Single-residue changes in a minibinder against a DUF3293 domain-containing protein

The target is a DUF3293 domain-containing protein from a Planctomycetota bacterium.

Target sequence: MDTPEANTEAEGSAPQEVDWVEVYQSSRYAYPAGPAWRVFALDGEEEPDLDLERSVTLITAWNPGSEERDPAWNEQANAQLAAALREAGEDFDPSWGASLPEVAPAWKEHGFAVYGWTREEARDWGRRFGQRAVVYLDPESADLVFCEEGWAVVCGLRRFPDEPREATGSEA

Starting binder: PPEVITIFLFGKGGESLPPLQEPGEDISKMTAVEILERQLELLAKYEDKMSPKKAARVRRVLERRLARARAAA

The predicted pose of the binder on its target:
């Protein structure tokens, strides 16, 4: 496992080329809550107040390594992830991640909300599908789990209003 | 074995701080309580280099995890 270097440059200069923690924290995410999408970002001050019975992992197979792929490739990759989840007997629903409302250009990625995983299971699945990080929620915390490194950043939540979803789940 | 993941910290200026696990430490031989007590010990070393709000959040999370681990022991 590679751990980020503990470089102690005192001037506060940027230690990394891309601040992936900031990228993931400056996005919004959604999972189903009955007829609605429960929507949140990871840049807030709130503790998890999502009324969870089980952990929820938000995971996608889109754009592995944070490298943009075409839509057909991404759809096939998610079909493979869904098939793998079904084969493993996992309990899951559609999910999505998206740019914050004020951000341009707007973007949206589709994925899955998987229930009941441990953080190690979430890490292992994200690594299997080439994902840099997955979002892991439980009653104690909202974690951004970096899959290759095997460590987490504990985040605060910022909750958005619930959004309506299709009764048949036509959009994940 | 209880799932206890290493936590990565950032300082006030955005700089990386040491994670809450000593380099080379084999936590596979530790109980969840031992790991969490160690994480709190390490957090205390770096709290003054972190944003107060972020440090408090990490401390609250670790304390909740530790309470749960003690109740399960």
């Amino acid at each position: 496992m590679d751990t980020p270097e503990a470089n102690t440059e005192a001037e506060g200069s940027a230690p990394q080329e891309v601040d992936w923690v900031e990228v993931y924290q400056s996005s919004r995410y959604a999972y189903p809550a009955g007829p609605a999408w429960r929507v949140f970002a990871l840049d807030g001050e709130e503790e998890p107040d999502l009324d969870l019975e089980r952990s929820v992992t938000l995971i996608t197979a889109w754009n592995p390594g944070s490298e943009e792929r075409d839509p057909a490739w991404n759809e096939q990759a998610n079909a493979q992830l869904a098939a793998a989840l079904r084969e493993a007997g996992e309990d899951f629903d559609p999910s999505w991640g998206a740019s914050l409302p004020e951000v341009a250009p707007a973007w949206k990625e589709h994925g899955f909300a998987v229930y009941g995983w441990t953080r190690e299971e979430a890490r292992d699945w994200g690594r299997r599908f080439g994902q840099r990080a997955v979002v892991y929620l439980d009653p104690e915390s909202a974690d951004l789990v970096f899959c290759e490194e095997g460590w987490a950043v504990v985040c605060g939540l910022r909750r958005f209003p619930d959004e309506p979803r299709e009764a048949t789940g036509s959009e994940a | 074995p209880p799932e206890v993941i290493t936590i990565f910290l950032f300082g006030k200026g955005g700089e990386s701080l040491p994670p809450l696990q000593e380099p080379g430490e084999d936590i596979s031989k530790m109980t969840a309580v031992e790991i969490l007590e160690r994480q709190l010990e390490l957090l205390a070393k770096y709290e003054d280099k972190m944003s107060p709000k972020k440090a408090a959040r990490v401390r609250r999370v670790l304390e909740r995890r530790l309470a749960r681990a003690r109740a399960a022991a």

None of these binders has been made or assayed; all structures and binding effects are predictions.

(1) The first mutant carries p.Glu3Asp, shortening a binder loop residue that rests against target Thr118 and Glu120. The prediction for this change is that binding improves greatly. Asp3 keeps the Thr118 contact and forms a salt bridge with target Arg119 and a hydrogen bond to its backbone, while binder Phe10 gains contact with target Val18. The shorter side chain probably positions its carboxylate better for Arg119. This mutant becomes the running best.

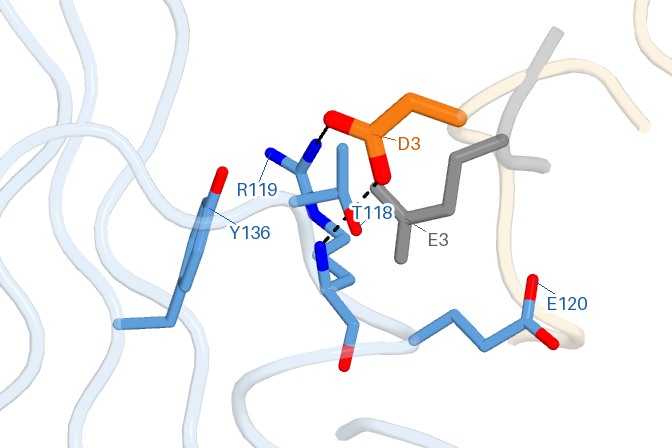
The p.Glu3Asp site with target Thr118, Arg119, Glu120 and Tyr136, showing the old side chain in gray, the new in orange and target residues in blue. Here and below, any dashes link polar atoms that lie close in one sampled model; only those that persist from model to model count as bonds in the text.

(2) The change p.Phe8Pro replaces a loop residue that lies against target Trp151 and shares a backbone hydrogen bond with target Ala152. Carrying it, the modelled complex appears far less stable than the running best. No reliable binding pose emerges. Proline lacks an amide hydrogen and restricts the backbone, which probably disrupts the pairing with Ala152.

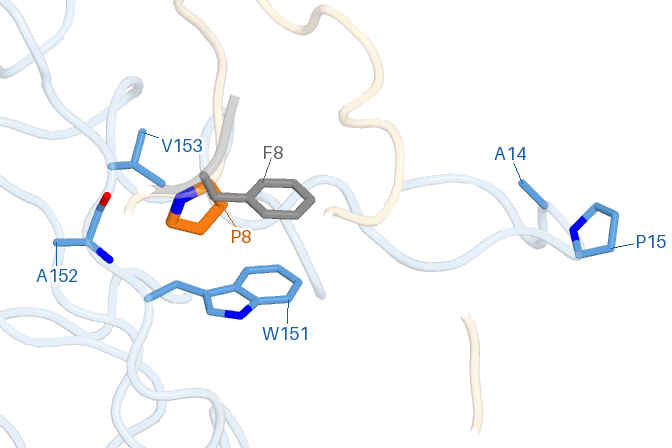
The p.Phe8Pro site with target Ala14, Pro15, Trp151, Ala152 and Val153.

(3) In the same loop, p.Thr6Glu alters another residue that touches target Trp151 and pairs with the Ala152 backbone. Against the running best, predicted binding is far weaker. The binder cannot be placed with confidence. Losing the β-branched threonine may loosen the extended backbone that pairing requires.

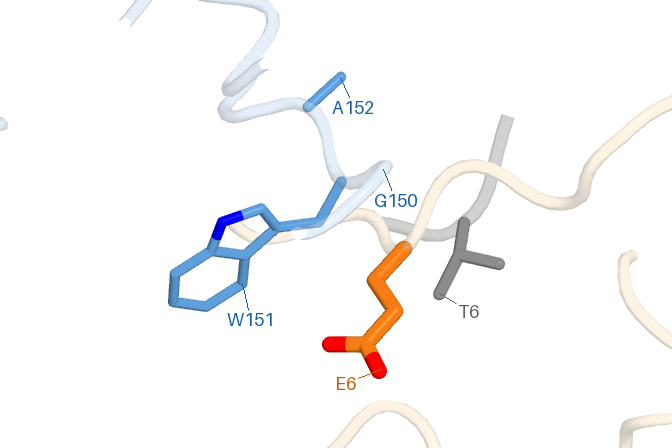
The p.Thr6Glu site with target Gly150, Trp151 and Ala152.

(4) The change p.Phe10Arg puts a charge at a loop position that contacts target Val18, Val21 and Val153. The binder bearing it is predicted to outperform the running best. Arg10 retains the Val21 contact and forms a salt bridge with target Asp19, which seems to outweigh the lost hydrophobic contacts. The change is carried forward.

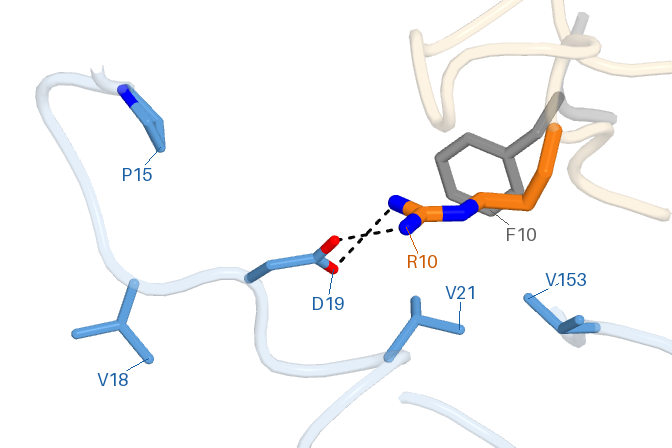
The p.Phe10Arg site with target Pro15, Val18, Asp19, Val21 and Val153.

(5) With p.Asp3Leu, the binder gives up an aspartate that, in the running best, touches target Thr118, engages the charge and backbone of Arg119, and hydrogen-bonds to Tyr136. The computed result is that binding deteriorates sharply. Leu3 instead meets target Glu120 through packing and a backbone hydrogen bond, and binder Ile5 loses contact with target Val145. A nonpolar side chain apparently cannot replace the carboxylate's interactions.

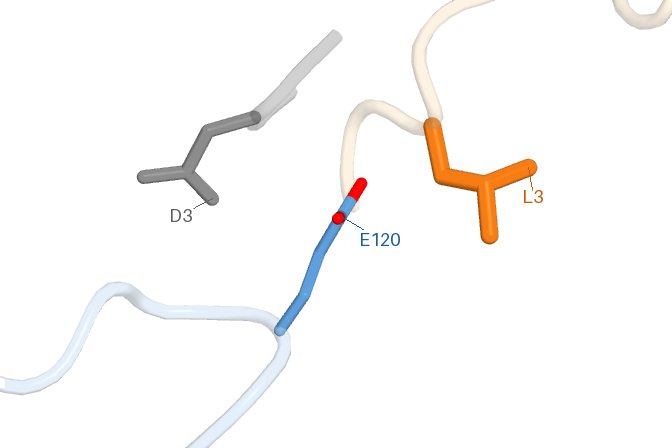
The p.Asp3Leu site with target Glu120, the old binder superimposed on the new pose.

(6) The change p.Asp3Trp exchanges the same partner of target Arg119 for a large aromatic residue. The resulting complex is predicted to be much less stable than the running best. No dependable pose is found. As with leucine, the missing carboxylate is a likely cause, and bulk may add to the cost.

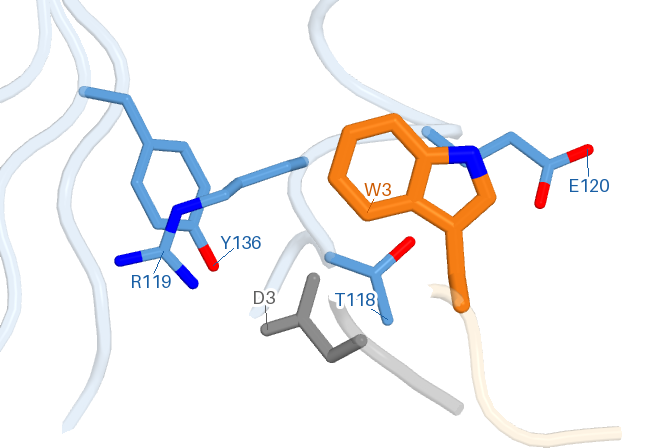
The p.Asp3Trp mutant superimposed on the earlier pose, with target Thr118, Arg119, Glu120 and Tyr136.

(7) The change p.Ile7Trp enlarges a loop residue that sits against target Val154. Relative to the running best, computed binding is much weaker. The mutant's position on the target is uncertain, possibly because the indole does not fit the space that isoleucine fills.

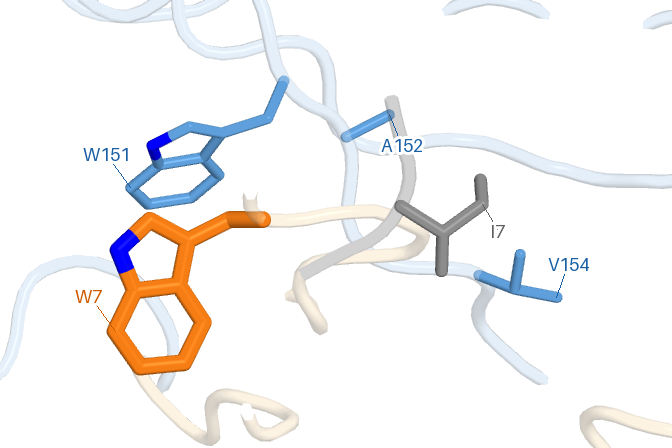
The p.Ile7Trp mutant superimposed on the earlier pose, with target Trp151, Ala152 and Val154.

(8) In binder helix 2, p.Val58Lys replaces a residue that only grazes target Val154. This binder is predicted to underperform the running best by a wide margin. It yields no trustworthy pose. The small original contact hardly explains this, though a long, charged side chain may be poorly accommodated in nonpolar surroundings.

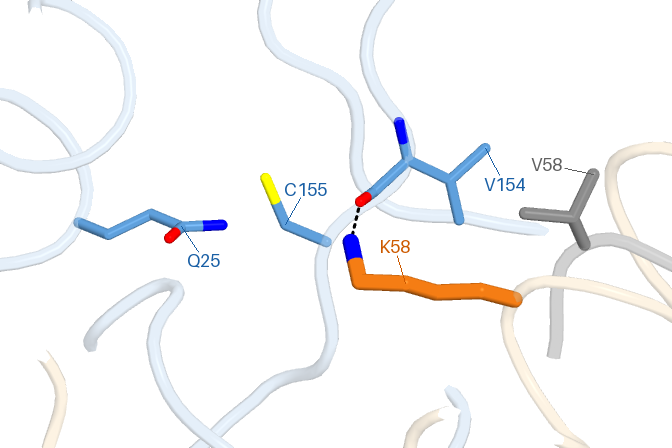
The p.Val58Lys site with target Gln25, Val154 and Cys155.

(9) Further along helix 2, p.Arg65Val removes an arginine that hydrogen-bonds to target Ser141 and forms a salt bridge with Asp143, while lying near the like charge of target Arg119. In the model, binding deteriorates severely. Val65 scarcely reaches Arg119, and the binder shifts. Its Lys54 gains a salt bridge with target Glu45 and its Arg57 meets target Glu47, but its Asp3 loses hold of Thr118 and Arg119. The polar bonds of Arg65 thus appear to keep the binder in register.

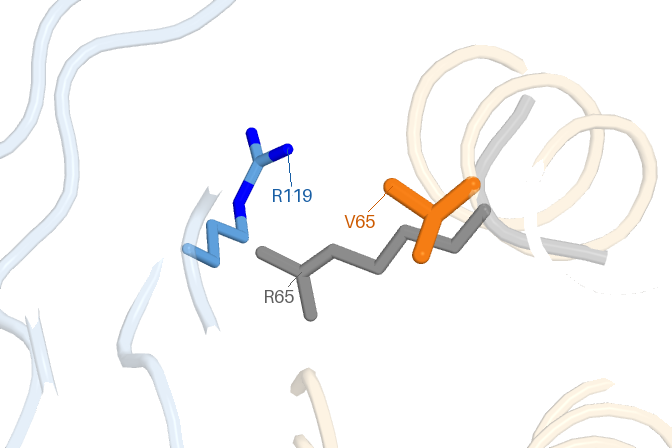
The p.Arg65Val site with target Arg119, the old binder superimposed on the new pose.

(10) The change p.Phe8Val shrinks a loop residue that now contacts target Trp151 and Val153 and pairs with the Ala152 backbone. With it, the modelled complex appears more stable than the running best. Val8 keeps the Trp151 and Ala152 interactions but leaves Val153, while binder Arg57 trades contact with target Val154 for a hydrogen bond to the target Gly44 backbone. Unlike proline, β-branched valine favors an extended strand and may steady the pairing. The change is carried forward.

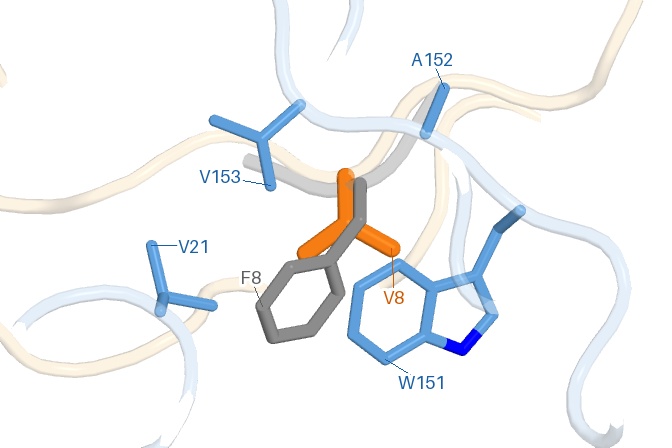
The p.Phe8Val site with target Val21, Trp151, Ala152 and Val153.

(11) The change p.Lys53Ala truncates a helix 2 residue that leans on target Glu45. Compared with the running best, predicted binding is about equivalent. Ala53 only brushes Glu45, and binder Arg57 loses its bond to target Gly44. Neither interaction seems decisive, and Lys53 stays.

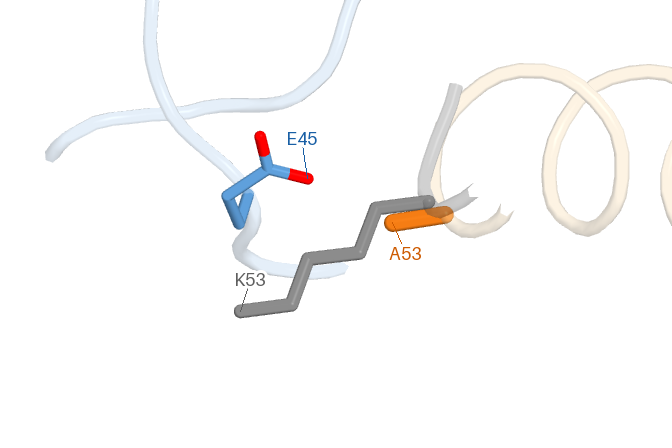
The p.Lys53Ala site with target Glu45.

(12) The change p.Arg60Lys swaps the basic group at a helix 2 position that forms a salt bridge with target Glu47. The binder bearing it is expected to perform much like the running best. Lys60 preserves the bridge and lies against Glu47, suggesting that either positive residue serves. Arg60 is retained.

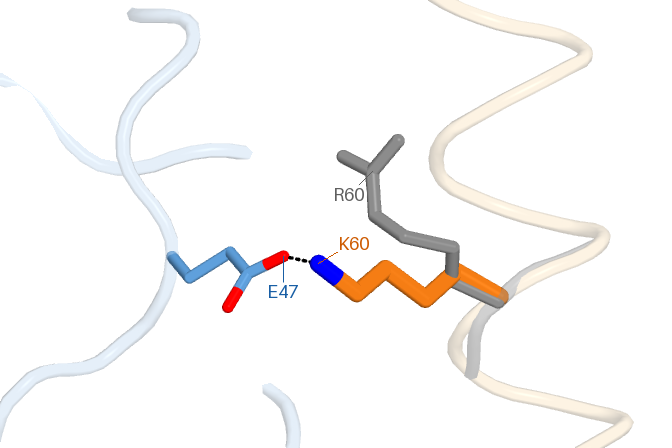
The p.Arg60Lys site with target Glu47.

(13) With p.Val58Leu, a larger hydrophobic residue replaces the valine in marginal contact with target Val154. The prediction is that binding deteriorates. Leu58 makes fuller contact with Val154, while binder Arg57 meets target Glu47 and loses its Gly44 bond. Since p.Lys53Ala loses that bond without evident cost, crowding by the longer side chain is a likelier reason, consistent with p.Val58Lys.

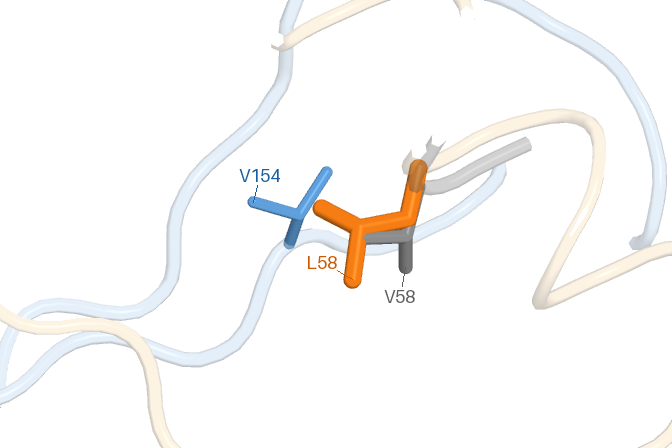
The p.Val58Leu site with target Val154.

(14) The change p.Lys53Arg keeps a positive charge on the helix 2 residue touching target Glu45. The computed complex appears about as stable as the running best. Arg53 makes the same contact, and binder Arg57 again loses its bond to target Gly44. The position seems tolerant, and the running best is unchanged.

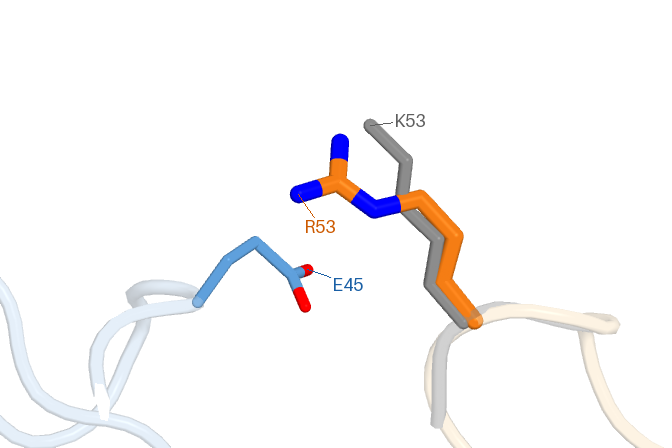
The p.Lys53Arg site with target Glu45.

(15) The change p.Thr6Lys replaces the loop threonine that touches target Trp151 and pairs with Ala152. This binder is predicted to underperform the running best. Lys6 keeps both interactions, so the contacts do not explain the decline. Because both charges fare worse here, threonine's β-branched shape may be what matters.

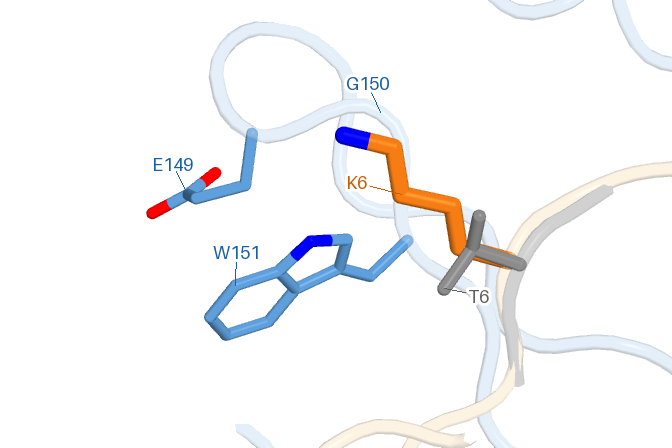
The p.Thr6Lys site with target Glu149, Gly150 and Trp151.

The best design overall combines p.Glu3Asp, p.Phe8Val and p.Phe10Arg. Its predicted binding is far better than that of the starting binder, and its interface is modelled with confidence.

Final binder: PPDVITIVLRGKGGESLPPLQEPGEDISKMTAVEILERQLELLAKYEDKMSPKKAARVRRVLERRLARARAAA

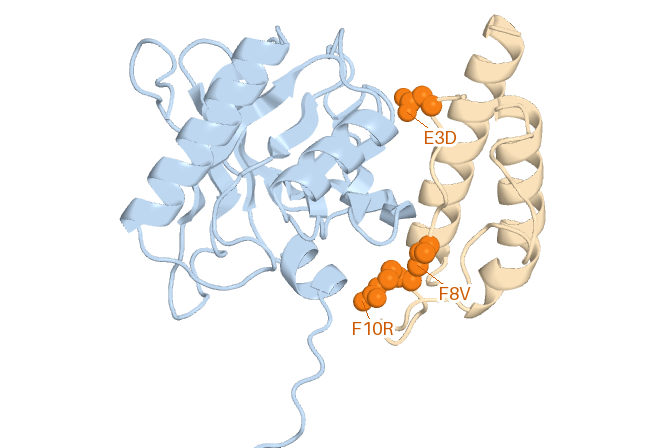
The whole final complex, with the target in pale blue, the binder in pale orange and side chains that differ from the start as orange spheres.

The predictions favor a binder loop that pairs with the backbone of target Ala152 and covers Trp151 and Val154 with compact, β-branched residues: Thr6, Ile7 and Val8, alongside the unvaried Ile5. Charge pairs flank this segment, with binder Asp3 meeting target Arg119 and binder Arg10 meeting target Asp19.

On binder helix 2, they favor a small Val58 and an Arg65 that reaches target Ser141 and Asp143. Position 60 accepts arginine or lysine opposite target Glu47, and position 53 tolerates alanine, lysine or arginine. Binder Arg57, Arg64 and Arg68 pair with target Glu45, Glu47 and Glu140, respectively, and binder Val61 covers target Ser141 and Val154, although no mutant tests these positions.

The predictions disfavor proline at binder position 8, leucine or tryptophan at 3, tryptophan at 7, long charged residues at 6, larger side chains at 58 and valine at 65.